Student: How does a binder grip a helical surface where greasy side chains lie among serines and charged groups? That is the problem posed by this ferritin-like domain-containing protein from Fundidesulfovibrio.

The target is: MTKTLLKYLNEQLQTEIASFLEYSLRSASCGDPCMERELAAFALEEAEHIRQLMALIARNGGEVSMSAPQSFPADSLDDFFERSLAREDDAILRYTVLLPLLPTEADRAVLQSSIDQEALHREQILRLRSACGHSADRS

The starting minibinder, with 82 residues, is: MTKEQAEKYLRKIYDDAEEDEKKEDDPEIKELYKMKKEFVEAVLTLLDLSDPTEEQIKVLIKMAGAAGKYDKKIKKIKEELK

This is the structural model for those sequences.
Amino acid sequence: MTKTLLKYLNEQLQTEIASFLEYSLRSASCGDPCMERELAAFALEEAEHIRQLMALIARNGGEVSMSAPQSFPADSLDDFFERSLAREDDAILRYTVLLPLLPTEADRAVLQSSIDQEALHREQILRLRSACGHSADRS
Amino acid sequence: MTKEQAEKYLRKIYDDAEEDEKKEDDPEIKELYKMKKEFVEAVLTLLDLSDPTEEQIKVLIKMAGAAGKYDKKIKKIKEELK
């Protein structure tokens, strides 16, 4: 495994940990039961991405590096959606850059599945923002 | 904290949430206990990977700490039902 590949895999891992933490915390603190359940599902899918990345790094002889953000901004729902969309776009871009660097089709298939899930998360966040915009703006 | 200590700690949180869910009649509160269990189980799965370092275990325990936010919400809802 090249140092560049290991660096990008571990950067992706940090992004997934941040996503897991923020989705789980916002799920627990939001006032809408439907949104609460959807954000919890996003967090659990990010946990699966974390597992896949840890296994991929180890399988390719790399050393896993983990850290967690100390906190997240206590800000508006709009700020949360904007930050989440940016993080999802960053994750998709990094996974896409990583694809040709992986040595096997099996490893590439894992990351392609993750790209597809992040793209779905992005669309679902846009739908949540649109649906919650009426309620959040009037609350 | 060792892997075994972390697993025991998380397993107890899971088991306690399962017991509390069974005792609960309110469907919203039952769902919150279910979500708490799902988060703890996800972290247990990550912990069961190879031999994690102490630093990796610290991050995994922090990830499980999100489950505590469900406890606060459950307490608030129970006060409102009284």
């Amino acid at each position: 495994m090249t140092k560049t590949l290991l660096k990008y895999l571990n950067e992706q891992l940090q992004t997934e940990i941040a996503s897991f933490l923020e989705y789980s915390l916002r799920s627990a603190s939001c006032g809408d039961p439907c949104m609460e359940r959807e954000l919890a599902a996003f967090a659990l899918e990010e946990a699966e991405h974390i597992r896949q990345l840890m296994a991929l790094i180890a399988r390719n002889g790399g050393e896993v590096s983990m850290s967690a953000p100390q906190s997240f901004p206590a800000d508006s729902l709009d700020d949360f959606f904007e930050r989440s969309l940016a993080r999802e776009d960053d994750a998709i871009l990094r996974y896409t850059v990583l694809l040709p660097l992986l040595p096997t089709e099996a490893d590439r298939a894992v990351l392609q599945s993750s790209i597809d899930q992040e793209a779905l998360h992005r669309e679902q966040i846009l739908r949540l923002r649109s649906a919650c915009g009426h309620s959040a703006d009037r609350s | 904290m060792t892997k075994e200590q972390a697993e025991k700690y998380l397993r107890k949180i899971y088991d306690d949430a399962e017991e509390d869910e069974k005792k609960e009649d309110d469907p919203e509160i039952k769902e919150l206990y279910k979500m708490k269990k799902e988060f703890v189980e996800a972290v247990l799965t990550l912990l069961d990977l190879s031999d994690p370092t102490e630093e990796q275990i610290k991050v995994l325990i922090k990830m499980a700490g999100a489950a505590g936010k469900y406890d606060k919400k459950i307490k608030k809802i129970k006060e409102e039902l009284k």

Tutor: It has to cover nonpolar surface without stranding polar groups away from water. Every structure and outcome here is computed, not measured. Each trial is compared with the template, the best design so far.

Student: Trial 1 is M35Q/M63T/K69E. Binder Met35 rests on target Glu36 and Arg37, Met63 on Phe20 and Leu21, and Lys69 on Leu25 and Ala28. Is it a downgrade?

Tutor: Yes, a large predicted downgrade, with no reliable pose. Making nonpolar contacts more polar may be the cause, but no single swap can be blamed.

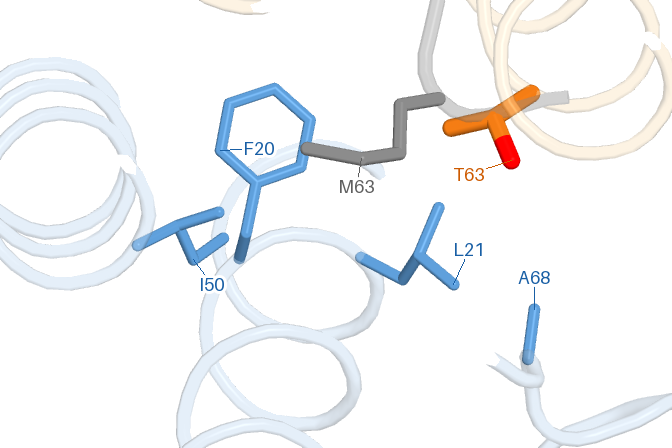
M63T laid onto the template's pose near target Phe20 and Leu21, with the old side chain gray, the new one orange and target residues blue. The close-ups each come from a single predicted structure, whose polar contacts are dashed; the text counts only contacts that most of the models share.

Student: Trial 2 is E31Y/F39W/A66L. Binder Glu31 grazes target Arg37, Phe39 sits against Phe20, Ser24, Ala40, Ala43 and Leu44, and Ala66 brushes Ser24 and Leu25. What is the expected effect?

Tutor: Binding is expected to diminish sharply, and the pose is uncertain. Every replacement is bulkier, so crowding is plausible.

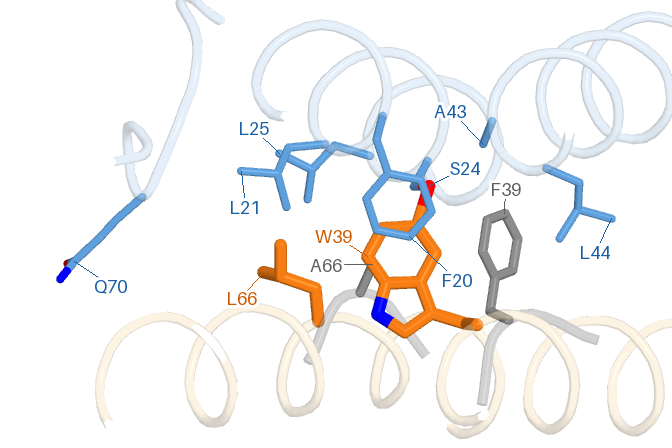
F39W and A66L with target Phe20, Ser24, Leu25 and Leu44.

Student: Trial 3 is E31D/L60A/K73M. Binder Glu31 is near target Arg37, Leu60 touches Met66, and Lys73 has a salt bridge to Glu36 and a hydrogen bond to the Cys30 backbone. Gain, loss or no change?

Tutor: A large predicted loss, without a dependable pose. Methionine cannot make lysine's polar bonds and alanine has little reach, so either could contribute.

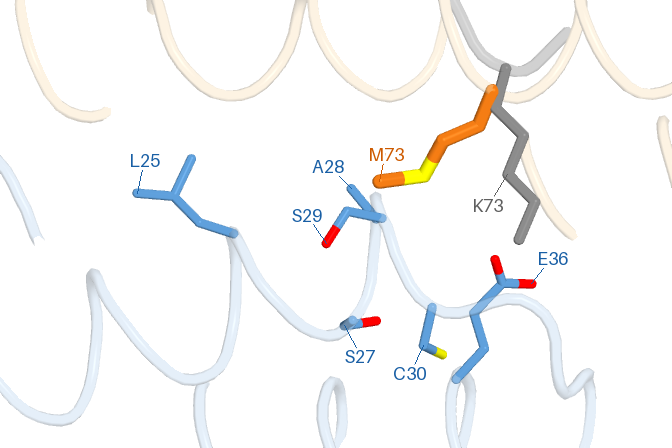
K73M laid onto the template's pose near target Cys30 and Glu36.

Student: Trial 4 is M35D alone, replacing the methionine against target Glu36 and Arg37. Does it retain less affinity?

Tutor: Yes, far less is predicted, and no clear pose emerges. Methionine can lie along the carbon stems of charged residues, whereas aspartate probably covers too little and brings negative charge close to Glu36.

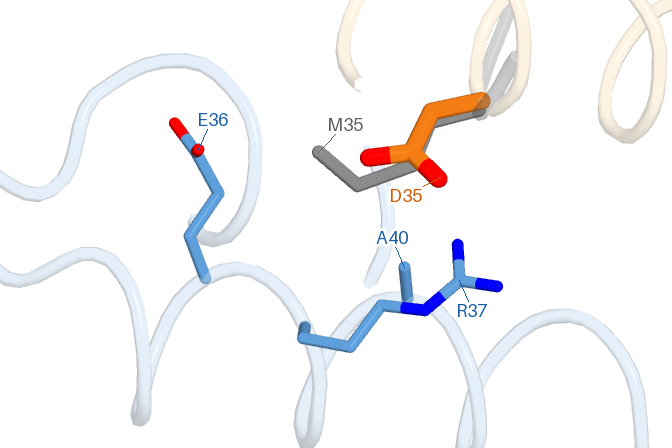
M35D laid onto the template's pose beside target Glu36, Arg37 and Ala40.

Student: Trial 5 is F39V/Q56Y/L60R. Binder Phe39 fills the patch around target Phe20 and Ala43, Gln56 meets Val64 and Met66, and Leu60 also meets Met66. Should I consider it a downgrade?

Tutor: Yes, a severe one in the prediction. The binder sits differently, with Val39 against target Phe20, Ala47 and Ile50, Tyr56 on Met66, and Arg60 lacking a lasting partner. The shifted pose makes the causes hard to separate.

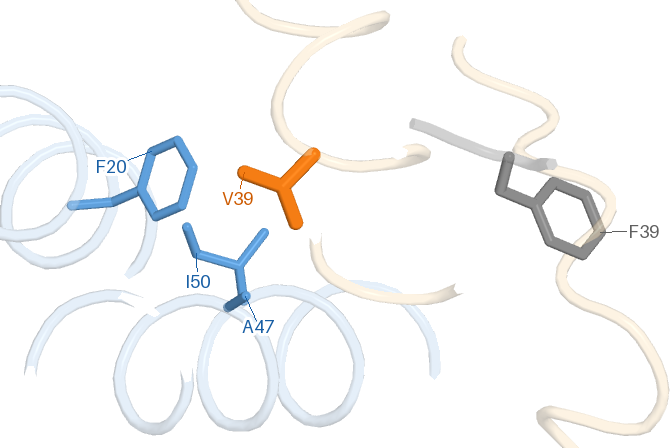
F39V with target Phe20, Ala47 and Ile50, the old binder laid onto the new pose.

Student: Trial 6 is L46Y. Binder Leu46 nestles against target Ile50 and Arg51. What should happen to binding?

Tutor: It is expected to fall steeply, with no trustworthy pose. A long, rigid ring with a hydroxyl probably fits poorly where leucine sits.

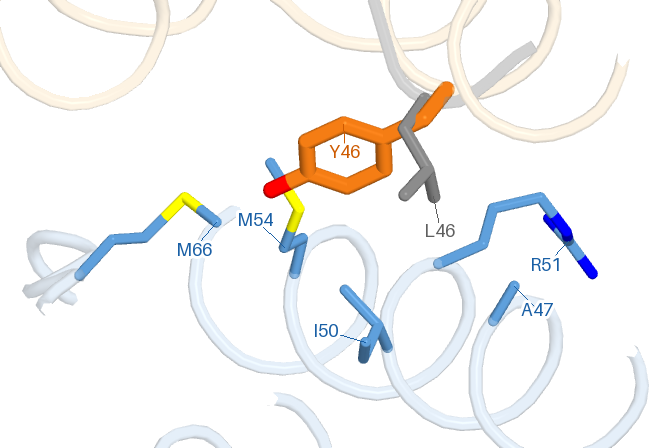
L46Y laid onto the template's pose near target Ile50, Arg51 and Met54.

Student: Trial 7 is A42Y/L60W/K73M. Binder Ala42 just reaches target Leu44 and Ala47, Leu60 leans on Met66, and Lys73 bonds to Cys30 and Glu36. Gain or loss?

Tutor: A heavy predicted loss, with the pose unresolved. The added rings may crowd the interface, and lysine's charge is gone too.

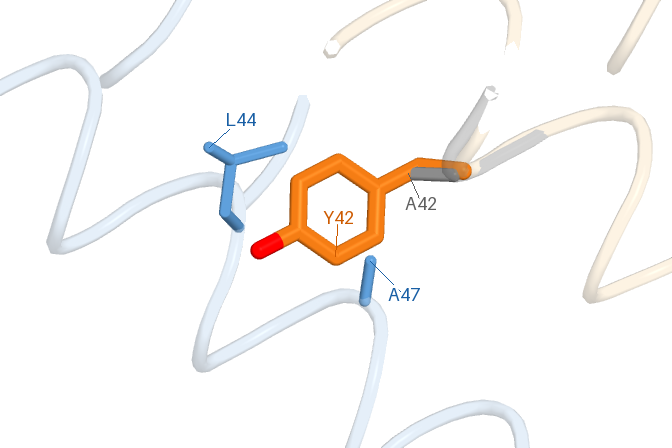
A42Y laid onto the template's pose beside target Leu44 and Ala47.

Student: Trial 8 is L49E. Binder Leu49 lies against target Arg51 and Met54. Does the variant hold less affinity?

Tutor: No, it is predicted to hold more. Glu49 gives up Met54 but still lies along Arg51 and now forms a salt bridge with it. Charge pairing seems worth more here than the lost nonpolar contact. L49E enters the template.

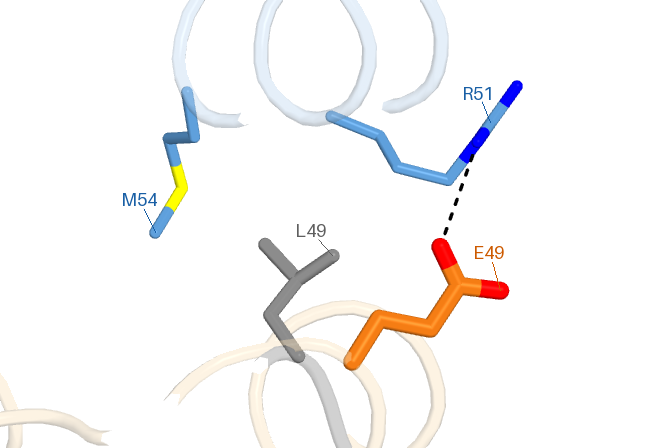
L49E with target Arg51 and Met54.

Student: Trial 9 is E31W/L32S/K73W. Binder Glu31 and Leu32 skim target Arg37 and Glu36 respectively, and Lys73 holds Cys30 and Glu36. Is this a downgrade?

Tutor: Yes, a large predicted one. Trp31 settles on target Glu36, Arg37 and Ala40, but Ser32 has no stable contact, Trp73 only grazes Ala28 and Glu36, and binder Met35 loses Glu36. The new packing apparently cannot repay those losses, which include lysine's polar bonds.

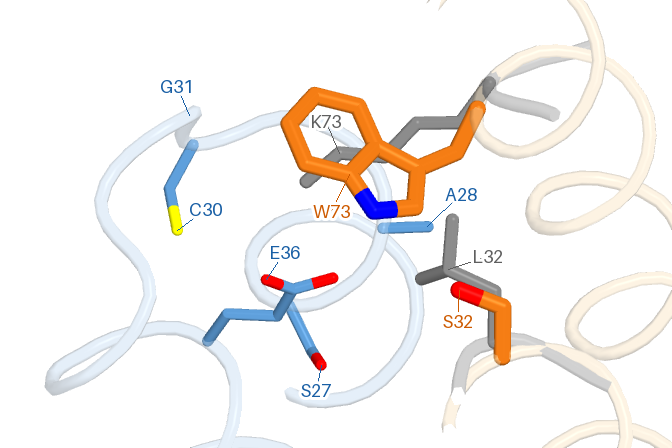
K73W and L32S with target Ala28, Cys30 and Glu36.

Student: Trial 10 is E31R/F39W/E49A. Binder Glu31 is close to target Arg37, Phe39 covers the Phe20 patch, and Glu49 pairs with Arg51. What effect is expected?

Tutor: Binding is expected to weaken greatly, and the pose is doubtful. Alanine cannot keep the salt bridge, Arg31 may repel target Arg37, and tryptophan may be too large.

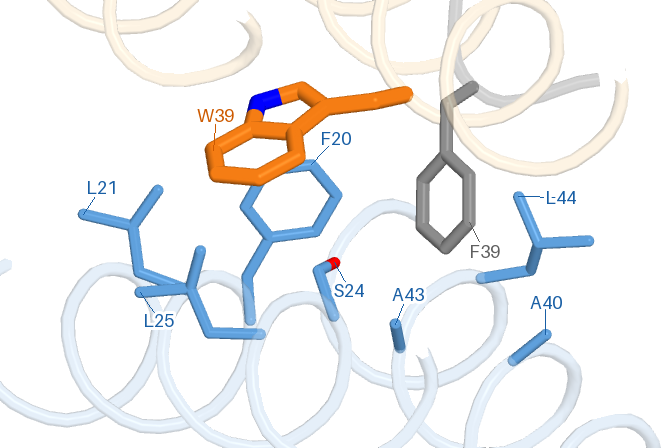
F39W with target Phe20, Ser24, Ala43 and Leu44.

Student: Trial 11 is F39E alone, replacing the ring against target Phe20, Ser24, Ala40, Ala43 and Leu44. Gain, loss or no change?

Tutor: A large predicted loss, with no convincing pose. In this template, trading the ring for a charge probably removes packing that the binder relies on.

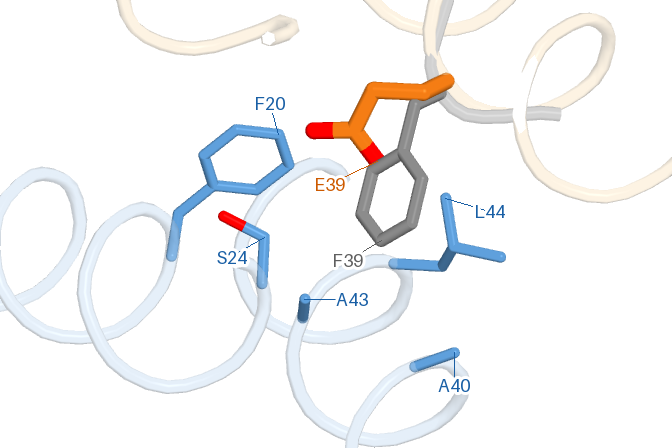
F39E laid onto the template's pose among target Phe20, Ser24, Ala43 and Leu44.

Student: Trial 12 is M63Q. Binder Met63 presses on target Phe20 and Leu21. Is less affinity retained?

Tutor: Yes, much less by prediction, and the binder finds no definite pose. Glutamine is about as long as methionine, so the likely trouble is its polar amide against these greasy residues.

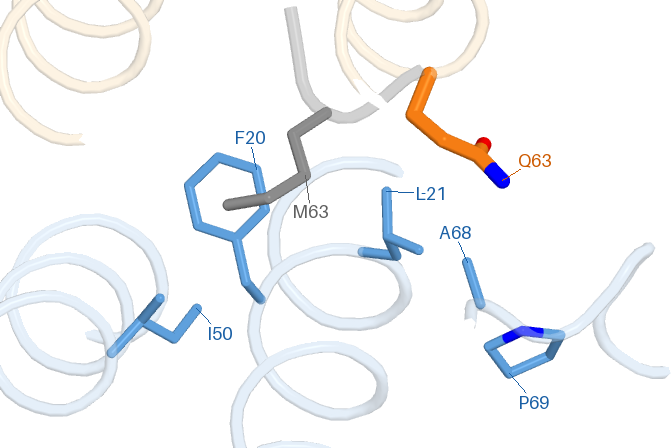
M63Q laid onto the template's pose near target Phe20 and Leu21.

Student: Trial 13 is F39E/Q56M/K62L. Binder Phe39 occupies the Phe20 patch. Gln56 now touches target Met66 and hydrogen-bonds to the Val64 backbone, while Lys62 touches Leu21 and hydrogen-bonds to the Pro69 backbone. Is it a downgrade?

Tutor: No, a predicted upgrade, and all three swaps join the template. Glu39 hydrogen-bonds to target Ser24, Met56 packs against Val64 and Met66, and Leu62 against Leu21 and Ala68. Binder Ala66 gains Leu25, and Lys69 touches and bonds to Ser24, while Met35 loses Glu36 and Tyr70 loses Ser27 and Ala28.

Since F39E alone fares badly on the same template, one or both companions must change the balance. Perhaps their nonpolar packing secures the binder enough for glutamate to use the serine.

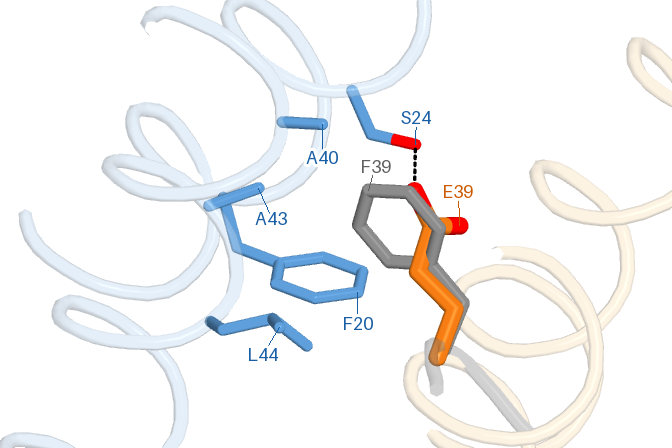
F39E with target Phe20, Ser24, Ala40 and Leu44.

Student: Trial 14 is E38K/L60M/M63S. Binder Glu38 brushes target Leu44, Leu60 contacts Met66, and Met63 spans Ile17, Phe20 and Leu21. What is the expected effect?

Tutor: Binding is expected to drop sharply, with no credible pose. Small, polar Ser63 is a natural suspect given M63Q, though the other swaps may share the blame.

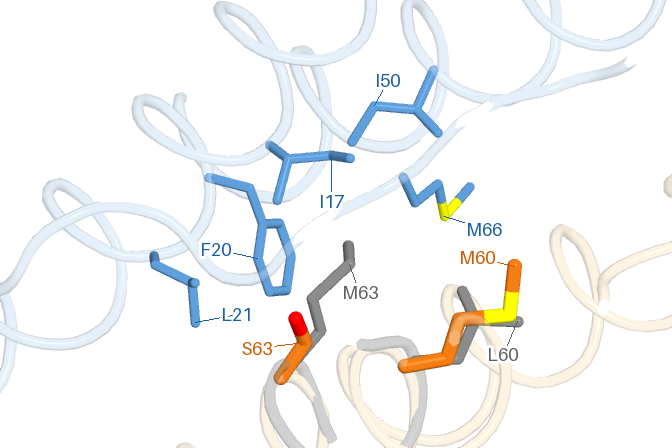
M63S and L60M laid onto the template's pose near target Phe20, Leu21 and Met66.

Student: Trial 15 is E38L/L60F/K69A. Binder Glu38 scarcely meets target Leu44, and Leu60 rests on Met66. Lys69 touches Ser24 and Ala28, and hydrogen-bonds to the serine's side chain and backbone. Gain or loss?

Tutor: A predicted gain, so these swaps are carried forward. Leu38 packs against target Leu44, Phe60 reaches Met54 as well as Met66, and Ala69 only skims Leu25 and Ala28. Binder Met35 recovers Glu36, and Tyr70 regains Ala28 and its hydrogen bond to Ser27. Better nonpolar coverage and room for the tyrosine could both help, but no swap is isolated.

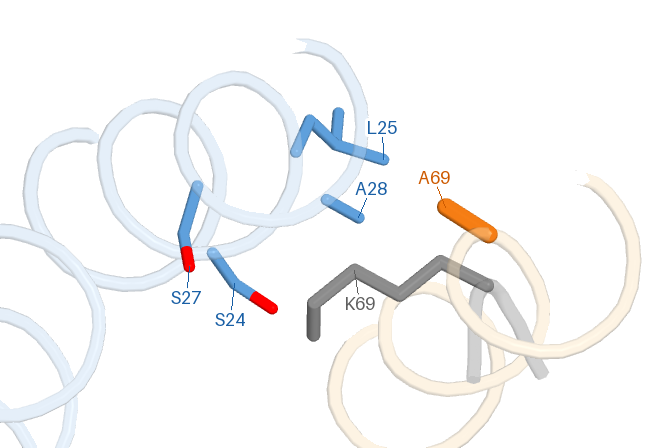
K69A with target Ser24, Leu25, Ser27 and Ala28.

Student: Trial 16 is M35N/E39Y/M56L. Binder Met35 covers target Glu36, Arg37 and Ala40, Glu39 bonds to Ser24, and Met56 lies on Val64 and Met66. Does it keep less affinity?

Tutor: Yes, far less is predicted. Asn35 hardly reaches target Glu36, Tyr39 rests on Ser24, Ala40 and Ala43 without the hydrogen bond, and Leu56 keeps its predecessor's partners. Binder Met63 gains Ile17, but Phe60 loses Met66. Lost coverage at binder position 35 would fit the M35D result, though it may not act alone.

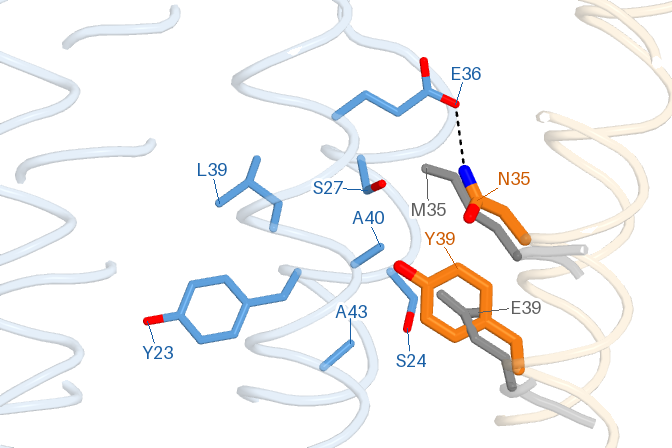
E39Y and M35N with target Ser24, Glu36, Ala40 and Ala43.

Student: Trial 17 is L32R. Binder Leu32 lightly touches target Glu36. Should this count as a downgrade?

Tutor: Yes, a predicted downgrade, though milder than the other losses. Arg32 forms a salt bridge with target Glu36, so the contacts do not explain the result. Binder Lys73 already pairs with that glutamate, and a second partner may add little.

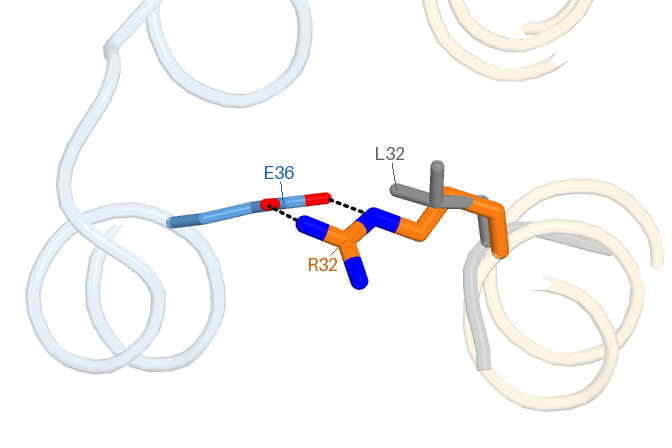
L32R with target Glu36.

Student: Which design is best overall?

Tutor: The template from trial 15, carrying E38L/F39E/L49E/Q56M/L60F/K62L/K69A. It is predicted to bind far better than the start, with a confidently modelled interface.

Its sequence is: MTKEQAEKYLRKIYDDAEEDEKKEDDPEIKELYKMKKLEVEAVLTLLDESDPTEEMIKVFILMAGAAGAYDKKIKKIKEELK

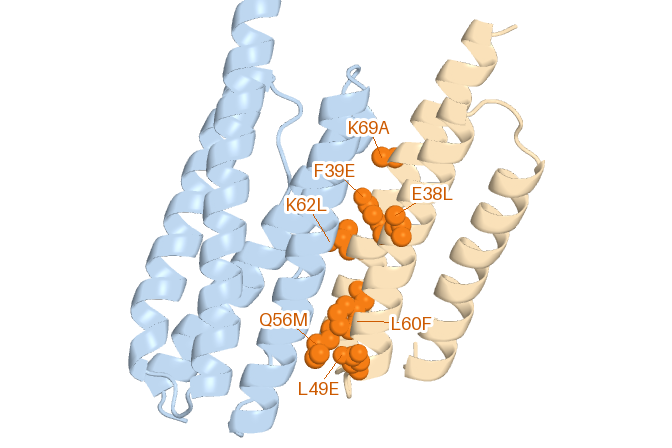
The final complex, with the target pale blue, the binder pale orange and side chains that differ from the start as orange spheres.

Student: So what does this target want from a binder?

Tutor: The predictions favor broad nonpolar coverage with well-placed polar partners. Single swaps support keeping binder Met63 on target Phe20 and Leu21, Met35 along Glu36 and Arg37, and Leu46 on Ile50 and Arg51, with Glu49 pairing with Arg51.

Grouped swaps favor greasy side chains at binder positions 38, 56, 60 and 62, facing target Leu44, Val64, Met66, Met54 and Leu21, together with a small Ala69. Binder Val59 stays against target Ile17 and Met66, Tyr70 bonds to Ser27, and Lys73 holds Cys30 and Glu36. Every variant lacking that lysine does badly in the predictions, though always alongside other swaps. Binder Glu39 can bond to target Ser24, but is favored only with accompanying changes.

The predictions argue against polar replacements at binder positions 35 and 63, tyrosine at 46 and arginine at 32, where even a new salt bridge does not improve modelled binding.